Target, a WYL domain-containing protein from Paenibacillus: MVANMGRYAGRTVEIVYIDRHDRITQRTVVVLGVGDGEVQAFCLRKREPRRFKLDRILAVSVPGGRRTG

Starting nanobody (VHH): QVQLQESGGGLVQAGGSLRLSCAASGNISGIILMGWYRQAPGKEREFVAGISGSRPFYADSVKGRFTISRDNAKNTVYLQMNSLKPEDTAVYYCAAYDDRILRMYWGQGTQVTVSS

This is the structural model for those sequences.
């Protein structure tokens, strides 16, 4: 589904995720690293660390660039 | 802009301890997360430890041996590294995330070498 999450290390992304209770969530996070089938991240809204299982990540997007001008 | 100034790297015997420091300066009002990464020769940069507010968190490989802490008066983050092993040898980088501009700032890195 979502490949090469390691390329986002140090970057802000939005992750669409399905939890163990089959709820769909969307979170803006900083990707810290990838290992052992998981993404280690820091959730910007909650200001806390989170781990996401790779096989439960439904989509990842980089927040659109801000337009100024 | 944010500048990160690392210090405290060096040579240390296995089993020893070392404390790294990272002082942040400049427009730091948006920094919500500081932490440490490391990169060994021929390997990718990996997360070591982070701190947000007063809440620390760690990579599994360093839990129980490393402690991250913060001195808010000095805008400085510390990494206390105990029980050092040769596999901890790496360039250690300070990192700071600014949520106003969605940008990670990086320090220049400091070498830590653990000899047996």
């Amino acid at each position: 589904m979502v490949a090469n999450m390691g390329r986002y290390a140090g970057r802000t992304v939005e992750i669409v995720y399905i939890d163990r209770h089959d709820r769909i969530t969307q979170r803006t996070v900083v990707v810290l690293g990838v290992g052992d089938g998981e993404v280690q991240a820091f959730c910007l809204r909650k200001r806390e660390p989170r781990r996401f299982k790779l096989d439960r990540i439904l989509a990842v997007s980089v927040p659109g660039g801000r337009r100024t001008g | 802009q944010v500048q990160l100034q690392e210090s405290g790297g060096g040579l240390v015997q296995a089993g020893g301890s070392l404390r790294l420091s990272c002082a942040a300066s400049g427009n730091i009002s948006g920094i919500i997360l500081m932490g440490w990464y490391r990169q060994a020769p021929g390997k990718e940069r990996e997360f070591v430890a982070g701190i947000s507010g007063s809440r620390p968190f760690y990579a599994d490989s360093v839990k129980g041996r490393f402690t991250i802490s913060r001195d808010n008066a000095k805008n400085t983050v510390y990494l206390q590294m105990n029980s050092l092993k040769p596999e901890d040898t790496a360039v250690y980088y300070c990192a700071a995330y600014d949520d106003r501009i969605l940008r990670m700032y990086w320090g220049q890195g400091t070498q830590v070498t653990v000899s047996s």

The site lay mostly on the target's β-strands, where Val30, Leu32, Phe42 and Pro49, along with Leu44 in a loop, offered a greasy surface. Gly10, Thr12 and Gln40 provided hydrogen-bonding groups, and Arg47, Glu48 and Arg51 supplied charge. The nanobody, numbered here sequentially along its chain, met this surface with all three CDRs and part of its framework. Every structure and outcome below was computed, and none was measured in an experiment.

The first candidate carried Y97L in CDR3 and came out far behind the starting design in the prediction. The binder's Tyr97 had hydrogen-bonded to the target's Thr12 while lying against Val30 and Leu44. Leucine keeps the hydrophobicity but has neither ring nor hydroxyl, which may have mattered, although no reliable pose emerged to show how.

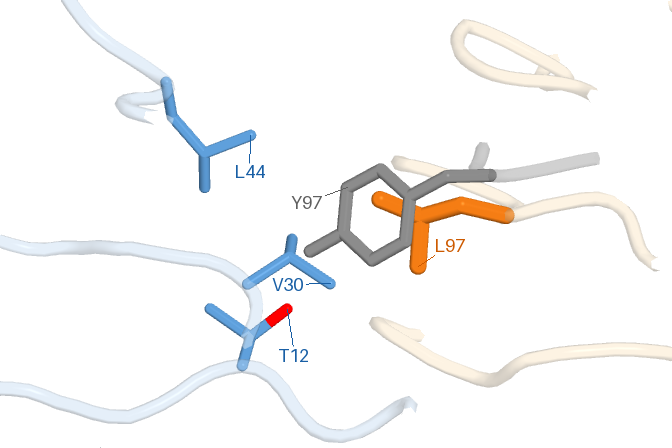
Y97L beside the target's Thr12, Val30 and Leu44, with the old side chain gray, the new one orange and target residues blue. Here and below, any dashes link polar atoms that lie close in one sampled model; the discussion ignores those that don't recur across predictions.

With F57L in CDR2, predicted binding was reduced. Phe57 had rested on the target's Leu32, Phe42 and Pro49, and a smaller, nonplanar leucine would probably cover that patch less well. The complex could not be modelled with confidence, so the leucine's own contacts were unknown.

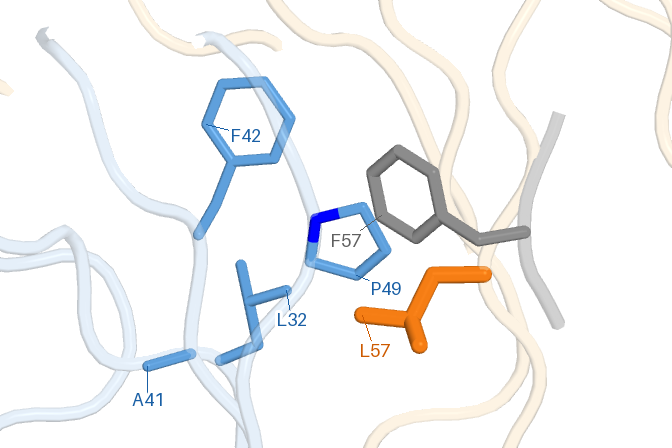
F57L with the target's Leu32, Ala41, Phe42 and Pro49.

The CDR1 change I32Y was predicted to be neutral. The binder's Ile32 packed against the target's Arg47, and tyrosine did the same. Arginine's long side chain can accommodate either an aliphatic or an aromatic neighbor, and the ring apparently added nothing. Isoleucine stayed.

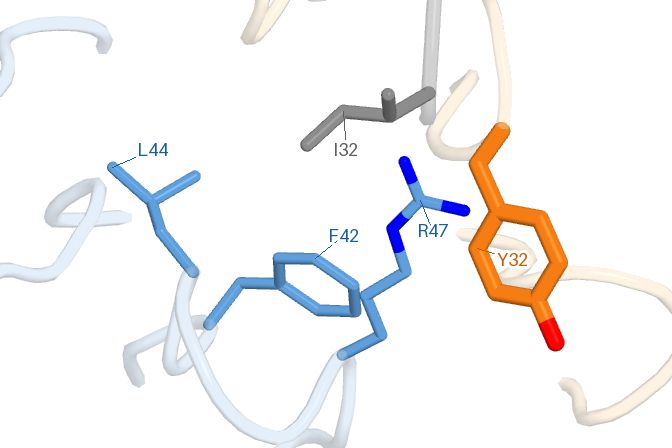
I32Y near the target's Phe42, Leu44 and Arg47.

Next door, L33A made the modelled interaction weaker. The binder's Leu33 had leaned on the target's Phe42, and alanine's lone methyl group was probably too short to take its place. This candidate had no dependable placement on the target to confirm that.

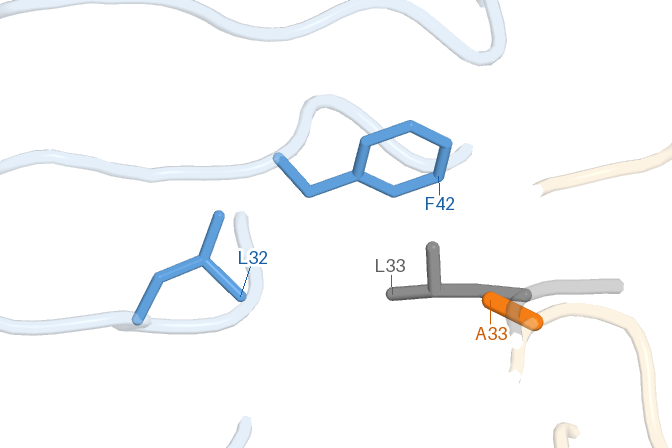
L33A with the target's Leu32 and Phe42.

F57Y was predicted to bind far worse. It added only a hydroxyl to the ring that sat on the target's Leu32, Phe42 and Pro49, yet the binding pose became uncertain. The hydroxyl may have lacked room or a hydrogen-bonding partner among those nonpolar residues. Taken with the leucine result, this suggested a need for a ring that was both broad and entirely hydrophobic.

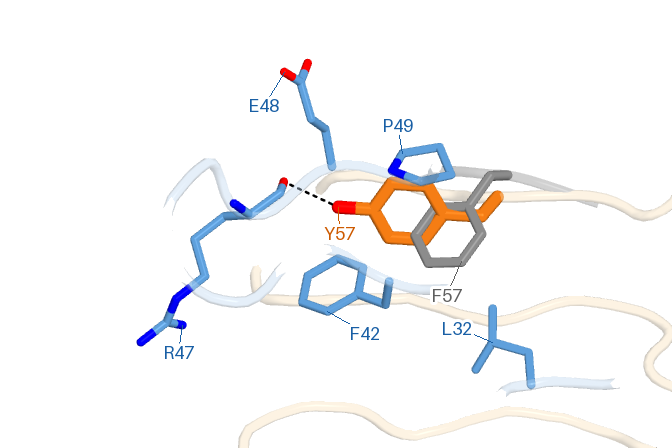
F57Y among the target's Leu32, Phe42, Arg47, Glu48 and Pro49.

With D99E in CDR3, predicted binding was greatly improved. Asp99 already formed a salt bridge with the target's Arg47, and Glu99 formed the same one, so the contacts alone did not explain the gain. Glutamate's extra methylene plausibly let the carboxylate reach the arginine with better geometry or less strain on the loop. This candidate became the working design.

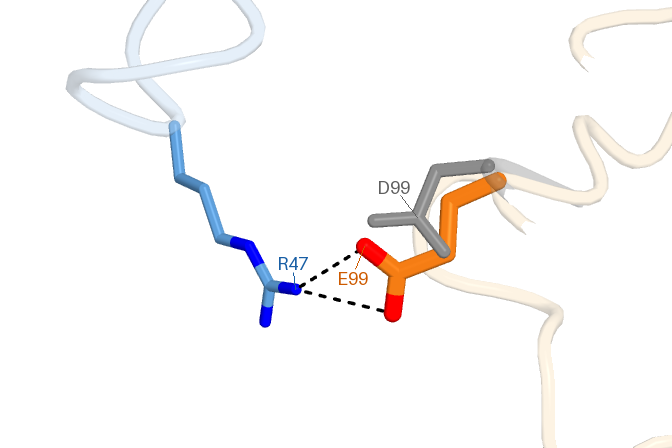
D99E and the target's Arg47.

Y97L was then tried on the Glu99 background, where it was predicted to be strongly deleterious. Once more, giving up tyrosine's hydrogen bond to the target's Thr12 and its ring against Val30 and Leu44 left no credible pose. Having glutamate nearby in the loop did not make up for the loss.

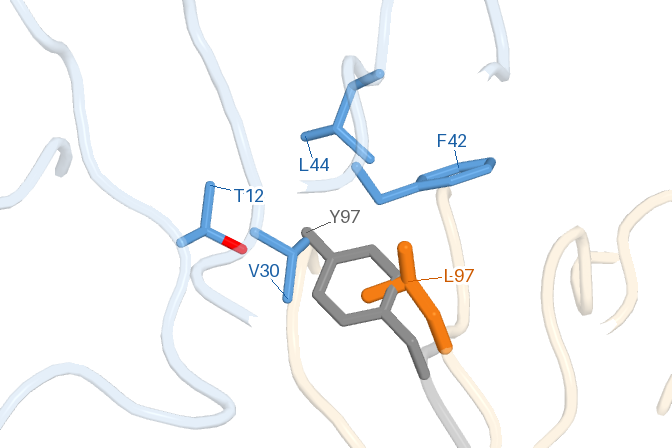
Y97L with the target's Thr12, Val30, Phe42 and Leu44.

The candidate with S52Y in CDR2 fell far behind the working design in the prediction. Ser52 had sat against the target's Phe42, and tyrosine touched both Phe42 and Arg47. The binder's Leu102 also gained packing on Thr12, but Glu99 lost its salt bridge to Arg47, Arg55 came off Pro49, and Tyr58 lost a backbone hydrogen bond to Gln40. The bulky ring seemed to win its extra contact by displacing more useful ones.

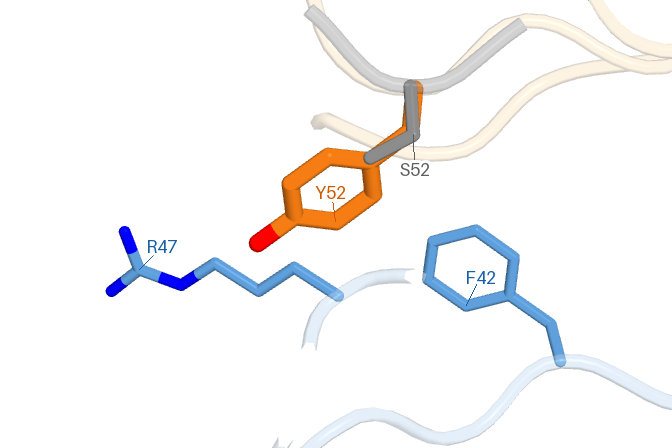
S52Y beside the target's Phe42 and Arg47.

A59N, also in CDR2, left predicted binding essentially unchanged. Ala59 only grazed the target's Gln40, and asparagine got no more involved. Two amides can hydrogen-bond, but being neighbors was evidently not enough here. The change was not kept.

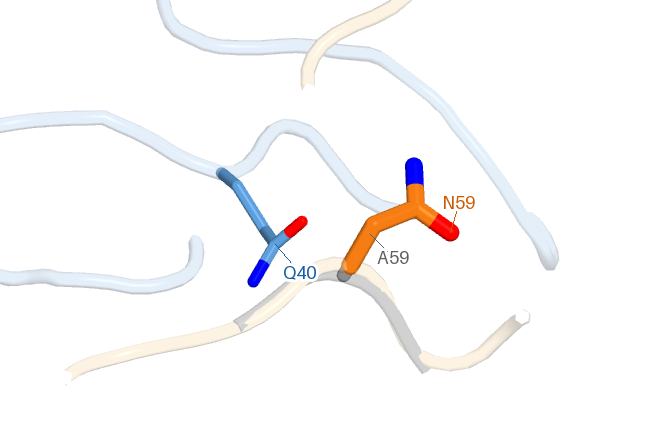
A59N near the target's Gln40.

The modelled interaction became much weaker with L33V. Valine still touched the target's Phe42, as leucine had, but the binder's Arg55 left Pro49, and the backbone hydrogen bonds from its Tyr58 to Gln40 and its Leu102 to Thr12 disappeared. A shorter side chain may have made the nanobody settle differently. Both valine and alanine pointed to a need for leucine's reach, though length alone did not explain why valine cost so much.

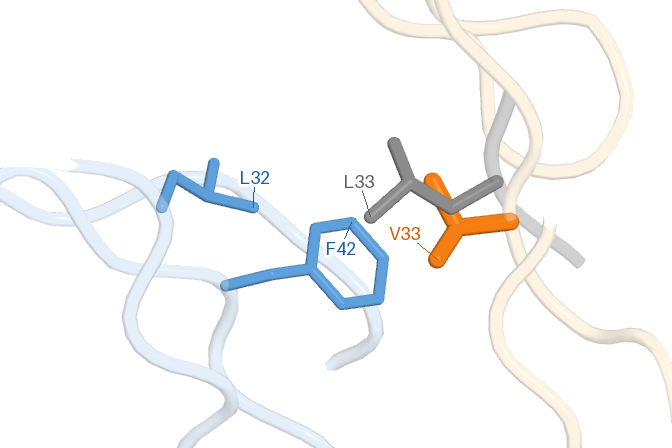
L33V with the target's Leu32 and Phe42.

S52V was predicted to be highly deleterious. Valine might look a natural partner for the target's Phe42, which Ser52 had touched, but it yielded no trustworthy model of the complex. Since tyrosine had also fared badly, the position probably had little room beyond a serine, or depended on its small polar side chain.

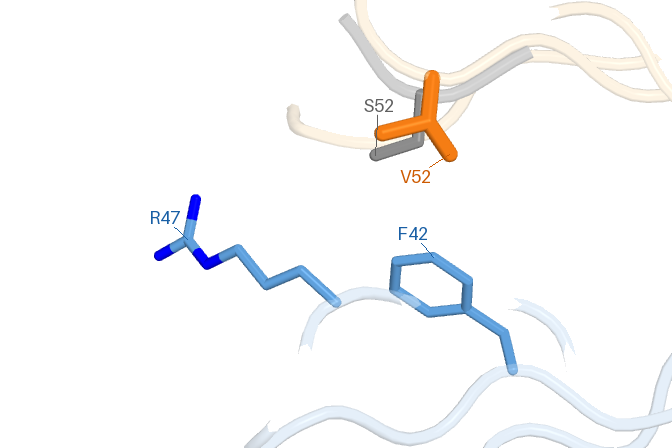
S52V next to the target's Phe42 and Arg47.

Y97W came out far behind in the prediction. Tryptophan is aromatic and can donate a hydrogen bond, but it is wider than tyrosine and holds its donor in a different place. It may have been unable to reproduce Tyr97's fit against the target's Thr12, Val30 and Leu44, although the pose was too uncertain to tell.

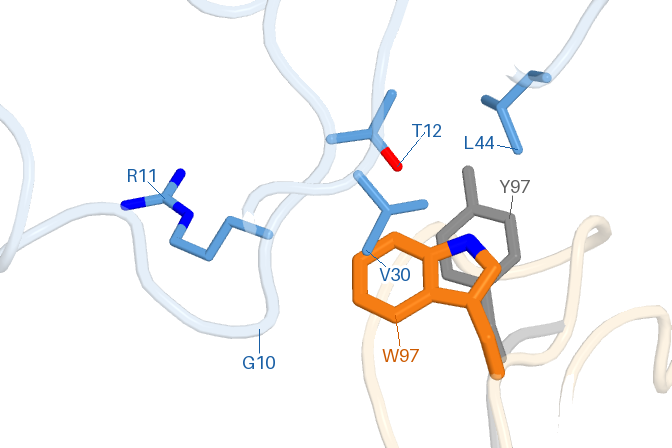
Y97W with the target's Gly10, Arg11, Thr12, Val30 and Leu44.

With L102I in CDR3, predicted binding was sharply reduced. In the working design, Leu102 hydrogen-bonded through its backbone to the target's Thr12. Isoleucine merely packed against that residue, and the binder's Arg55 also lost contact with Pro49. Isoleucine branches right next to the backbone, which could have disfavored the loop shape needed for the hydrogen bond.

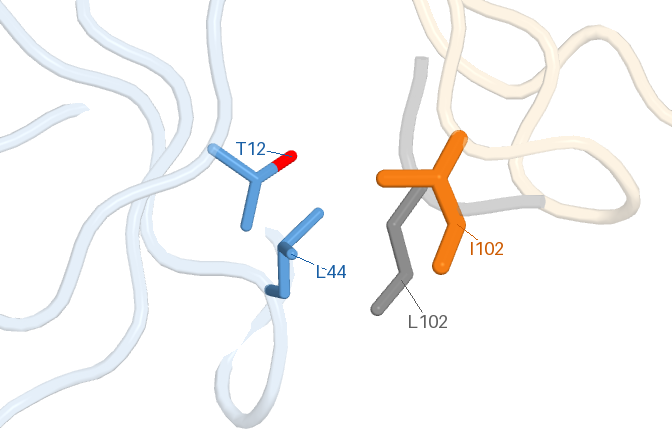
L102I beside the target's Thr12 and Leu44.

The Y97S candidate was predicted to bind worse. Serine lost the hydrogen bond to the target's Thr12 and only brushed Val30 and Leu44, and the surrounding interface rearranged. The binder's Leu33 picked up Val30, while its Tyr37 packed on Gly10 and moved its hydrogen bond from the backbone of the target's Leu32 to that of Val31. The binder's Leu102 lost its bond to Thr12, and Met104 left Gly10. The new contacts may have softened the loss, but neither serine, leucine nor tryptophan could match a ring with a hydroxyl at its tip.

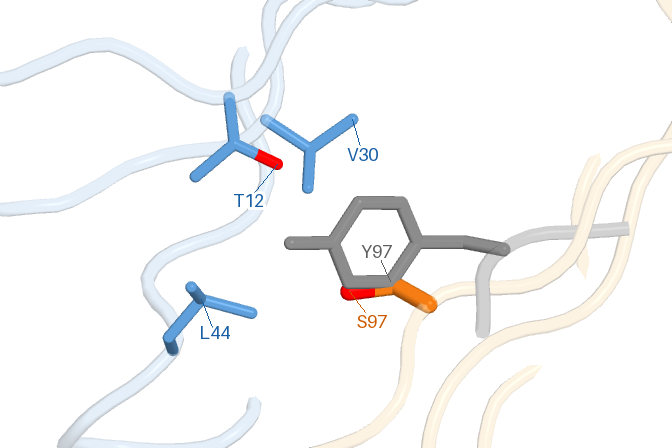
Y97S with the target's Thr12, Val30 and Leu44.

I32V weakened the modelled interaction. Valine still lay against the target's Arg47, but the backbone hydrogen bond from the binder's Leu102 to Thr12 was gone. Because the larger tyrosine had been tolerated, this position may have needed a minimum of bulk, though the contacts did not reveal how the effect reached CDR3.

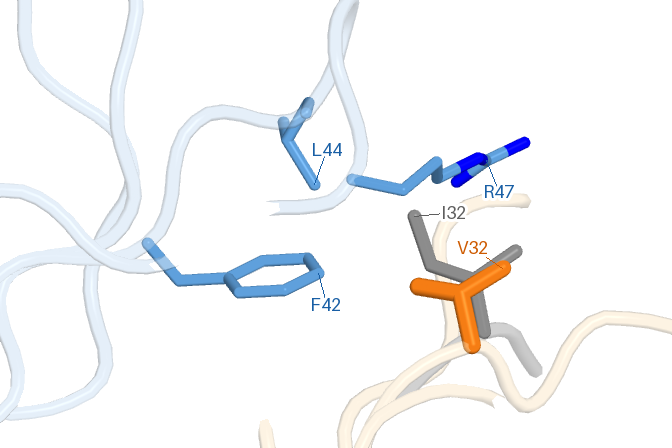
I32V near the target's Phe42, Leu44 and Arg47.

M104N in CDR3 was predicted to be beneficial. Met104 had simply rested on the target's Gly10, whereas asparagine hydrogen-bonded to that residue's backbone. Glycine leaves its main chain exposed, so a short amide was probably a better partner than a long hydrophobic side chain. The binder's Tyr37 also came to pack on Gly10, giving up its hydrogen bond to the backbone of the target's Leu32. Asn104 joined Glu99 in the working design.

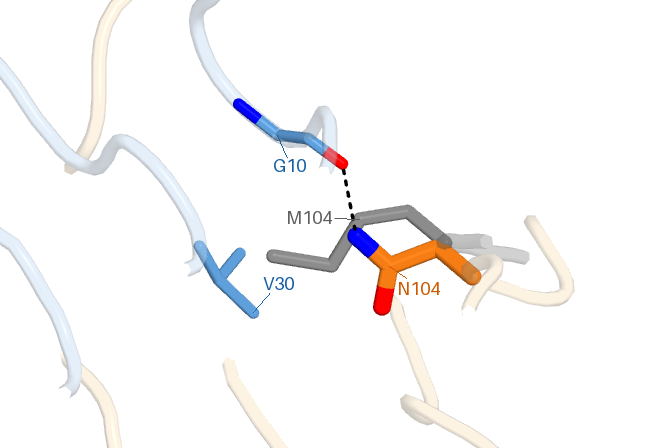
M104N with the target's Gly10 and Val30.

On this new background, F57L came out behind in the prediction. This time there was a pose to inspect: leucine kept the target's Pro49 but lost Leu32 and Phe42, and the binder's Arg55 no longer formed its salt bridge with Glu48. In the framework, Glu44 gained packing on the target's Arg7, and Arg45 a hydrogen bond to the backbone of Ala9. Those gains apparently could not replace a ring spanning the hydrophobic patch.

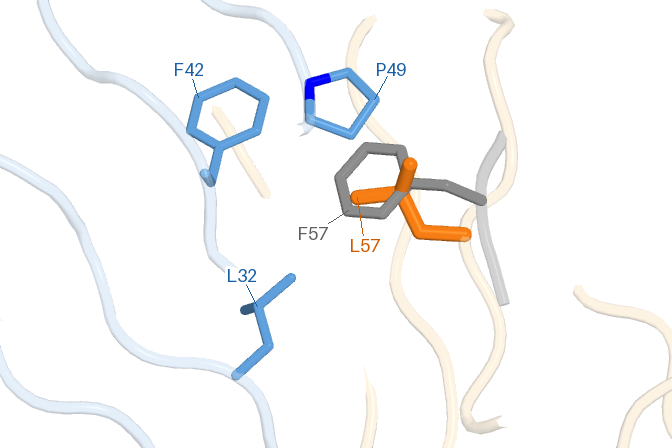
F57L against the target's Leu32, Phe42 and Pro49.

Predicted binding was about the same with L102R. Arginine preserved the backbone hydrogen bond to the target's Thr12 despite its very different chemistry. Like leucine and unlike isoleucine, it is unbranched at the β-carbon, which fitted the idea that backbone shape mattered more here than hydrophobicity. The working design retained leucine.

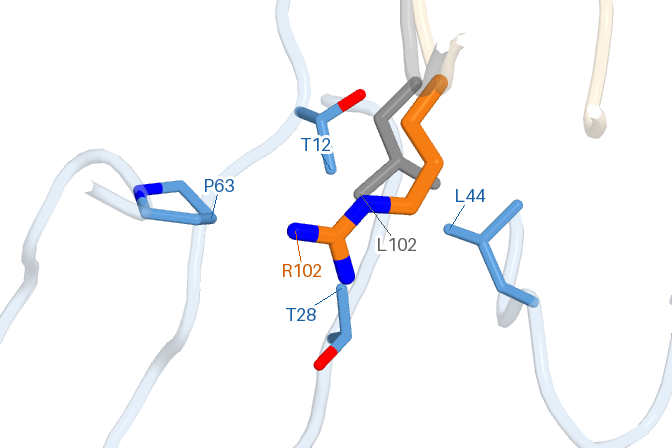
L102R with the target's Thr12, Thr28, Leu44 and Pro63.

Putting aspartate back with E99D made the modelled interaction much weaker. Asp99 still formed a salt bridge with the target's Arg47, and the binder's Arg45 even gained a hydrogen bond to the backbone of Ala9. The preference for glutamate thus held with Asn104 present too, suggesting that how the acid reached the arginine counted for more than the mere presence of the pair.

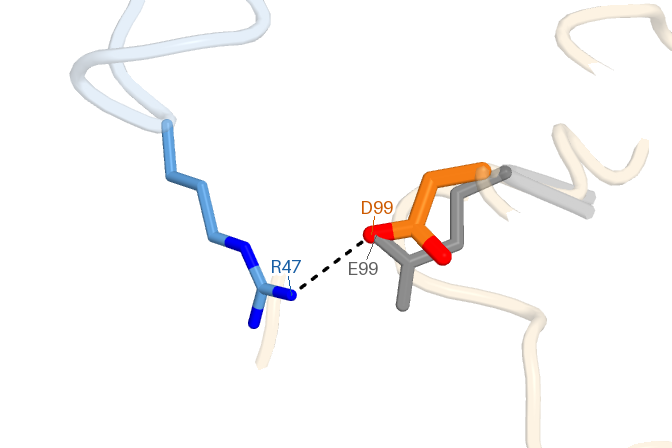
E99D and the target's Arg47.

The best design overall carried D99E and M104N and was predicted to bind far better than the starting nanobody, with a confidently modelled interface.

Final sequence: QVQLQESGGGLVQAGGSLRLSCAASGNISGIILMGWYRQAPGKEREFVAGISGSRPFYADSVKGRFTISRDNAKNTVYLQMNSLKPEDTAVYYCAAYDERILRNYWGQGTQVTVSS

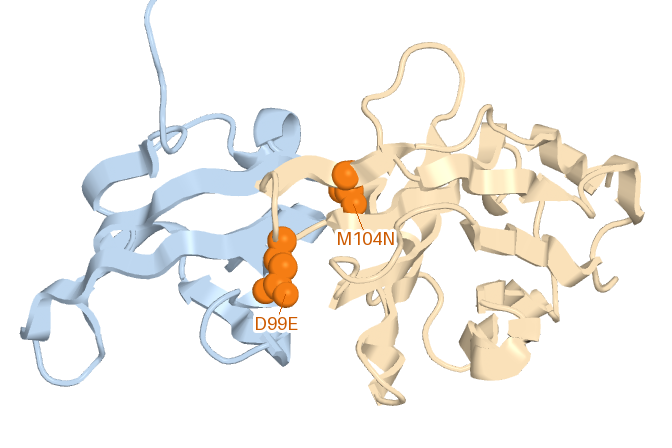
The whole final complex, with the target pale blue, the binder pale orange and the side chains that differ from the start as orange spheres.

For this target, the predictions favored a close-fitting hydrophobic core on the binder. That meant phenylalanine at 57 across the target's Leu32, Phe42 and Pro49, with leucine at 33 and a small serine at 52 against Phe42. They also favored tyrosine at 97, which covered Val30 and Leu44 while hydrogen-bonding to Thr12.

Around that core, they favored glutamate at 99 for the target's Arg47, asparagine at 104 for the Gly10 backbone, and a residue at 102 that preserved the backbone bond to Thr12, as leucine and arginine did. Isoleucine and tyrosine served about equally at 32, and alanine and asparagine at 59. The binder's Phe47 on Leu32 and Gln40, and its salt bridges from Arg55 to Glu48 and Asp60 to Arg51, were also part of the final interface, but were never varied.

The predictions argued against shortening the side chains at 32, 33 or 99, enlarging Ser52, β-branching at 102, and every replacement tried for Phe57 or Tyr97. Even changes that looked conservative could carry a large predicted cost, so side-chain length and shape deserved as much attention as charge and hydrophobicity.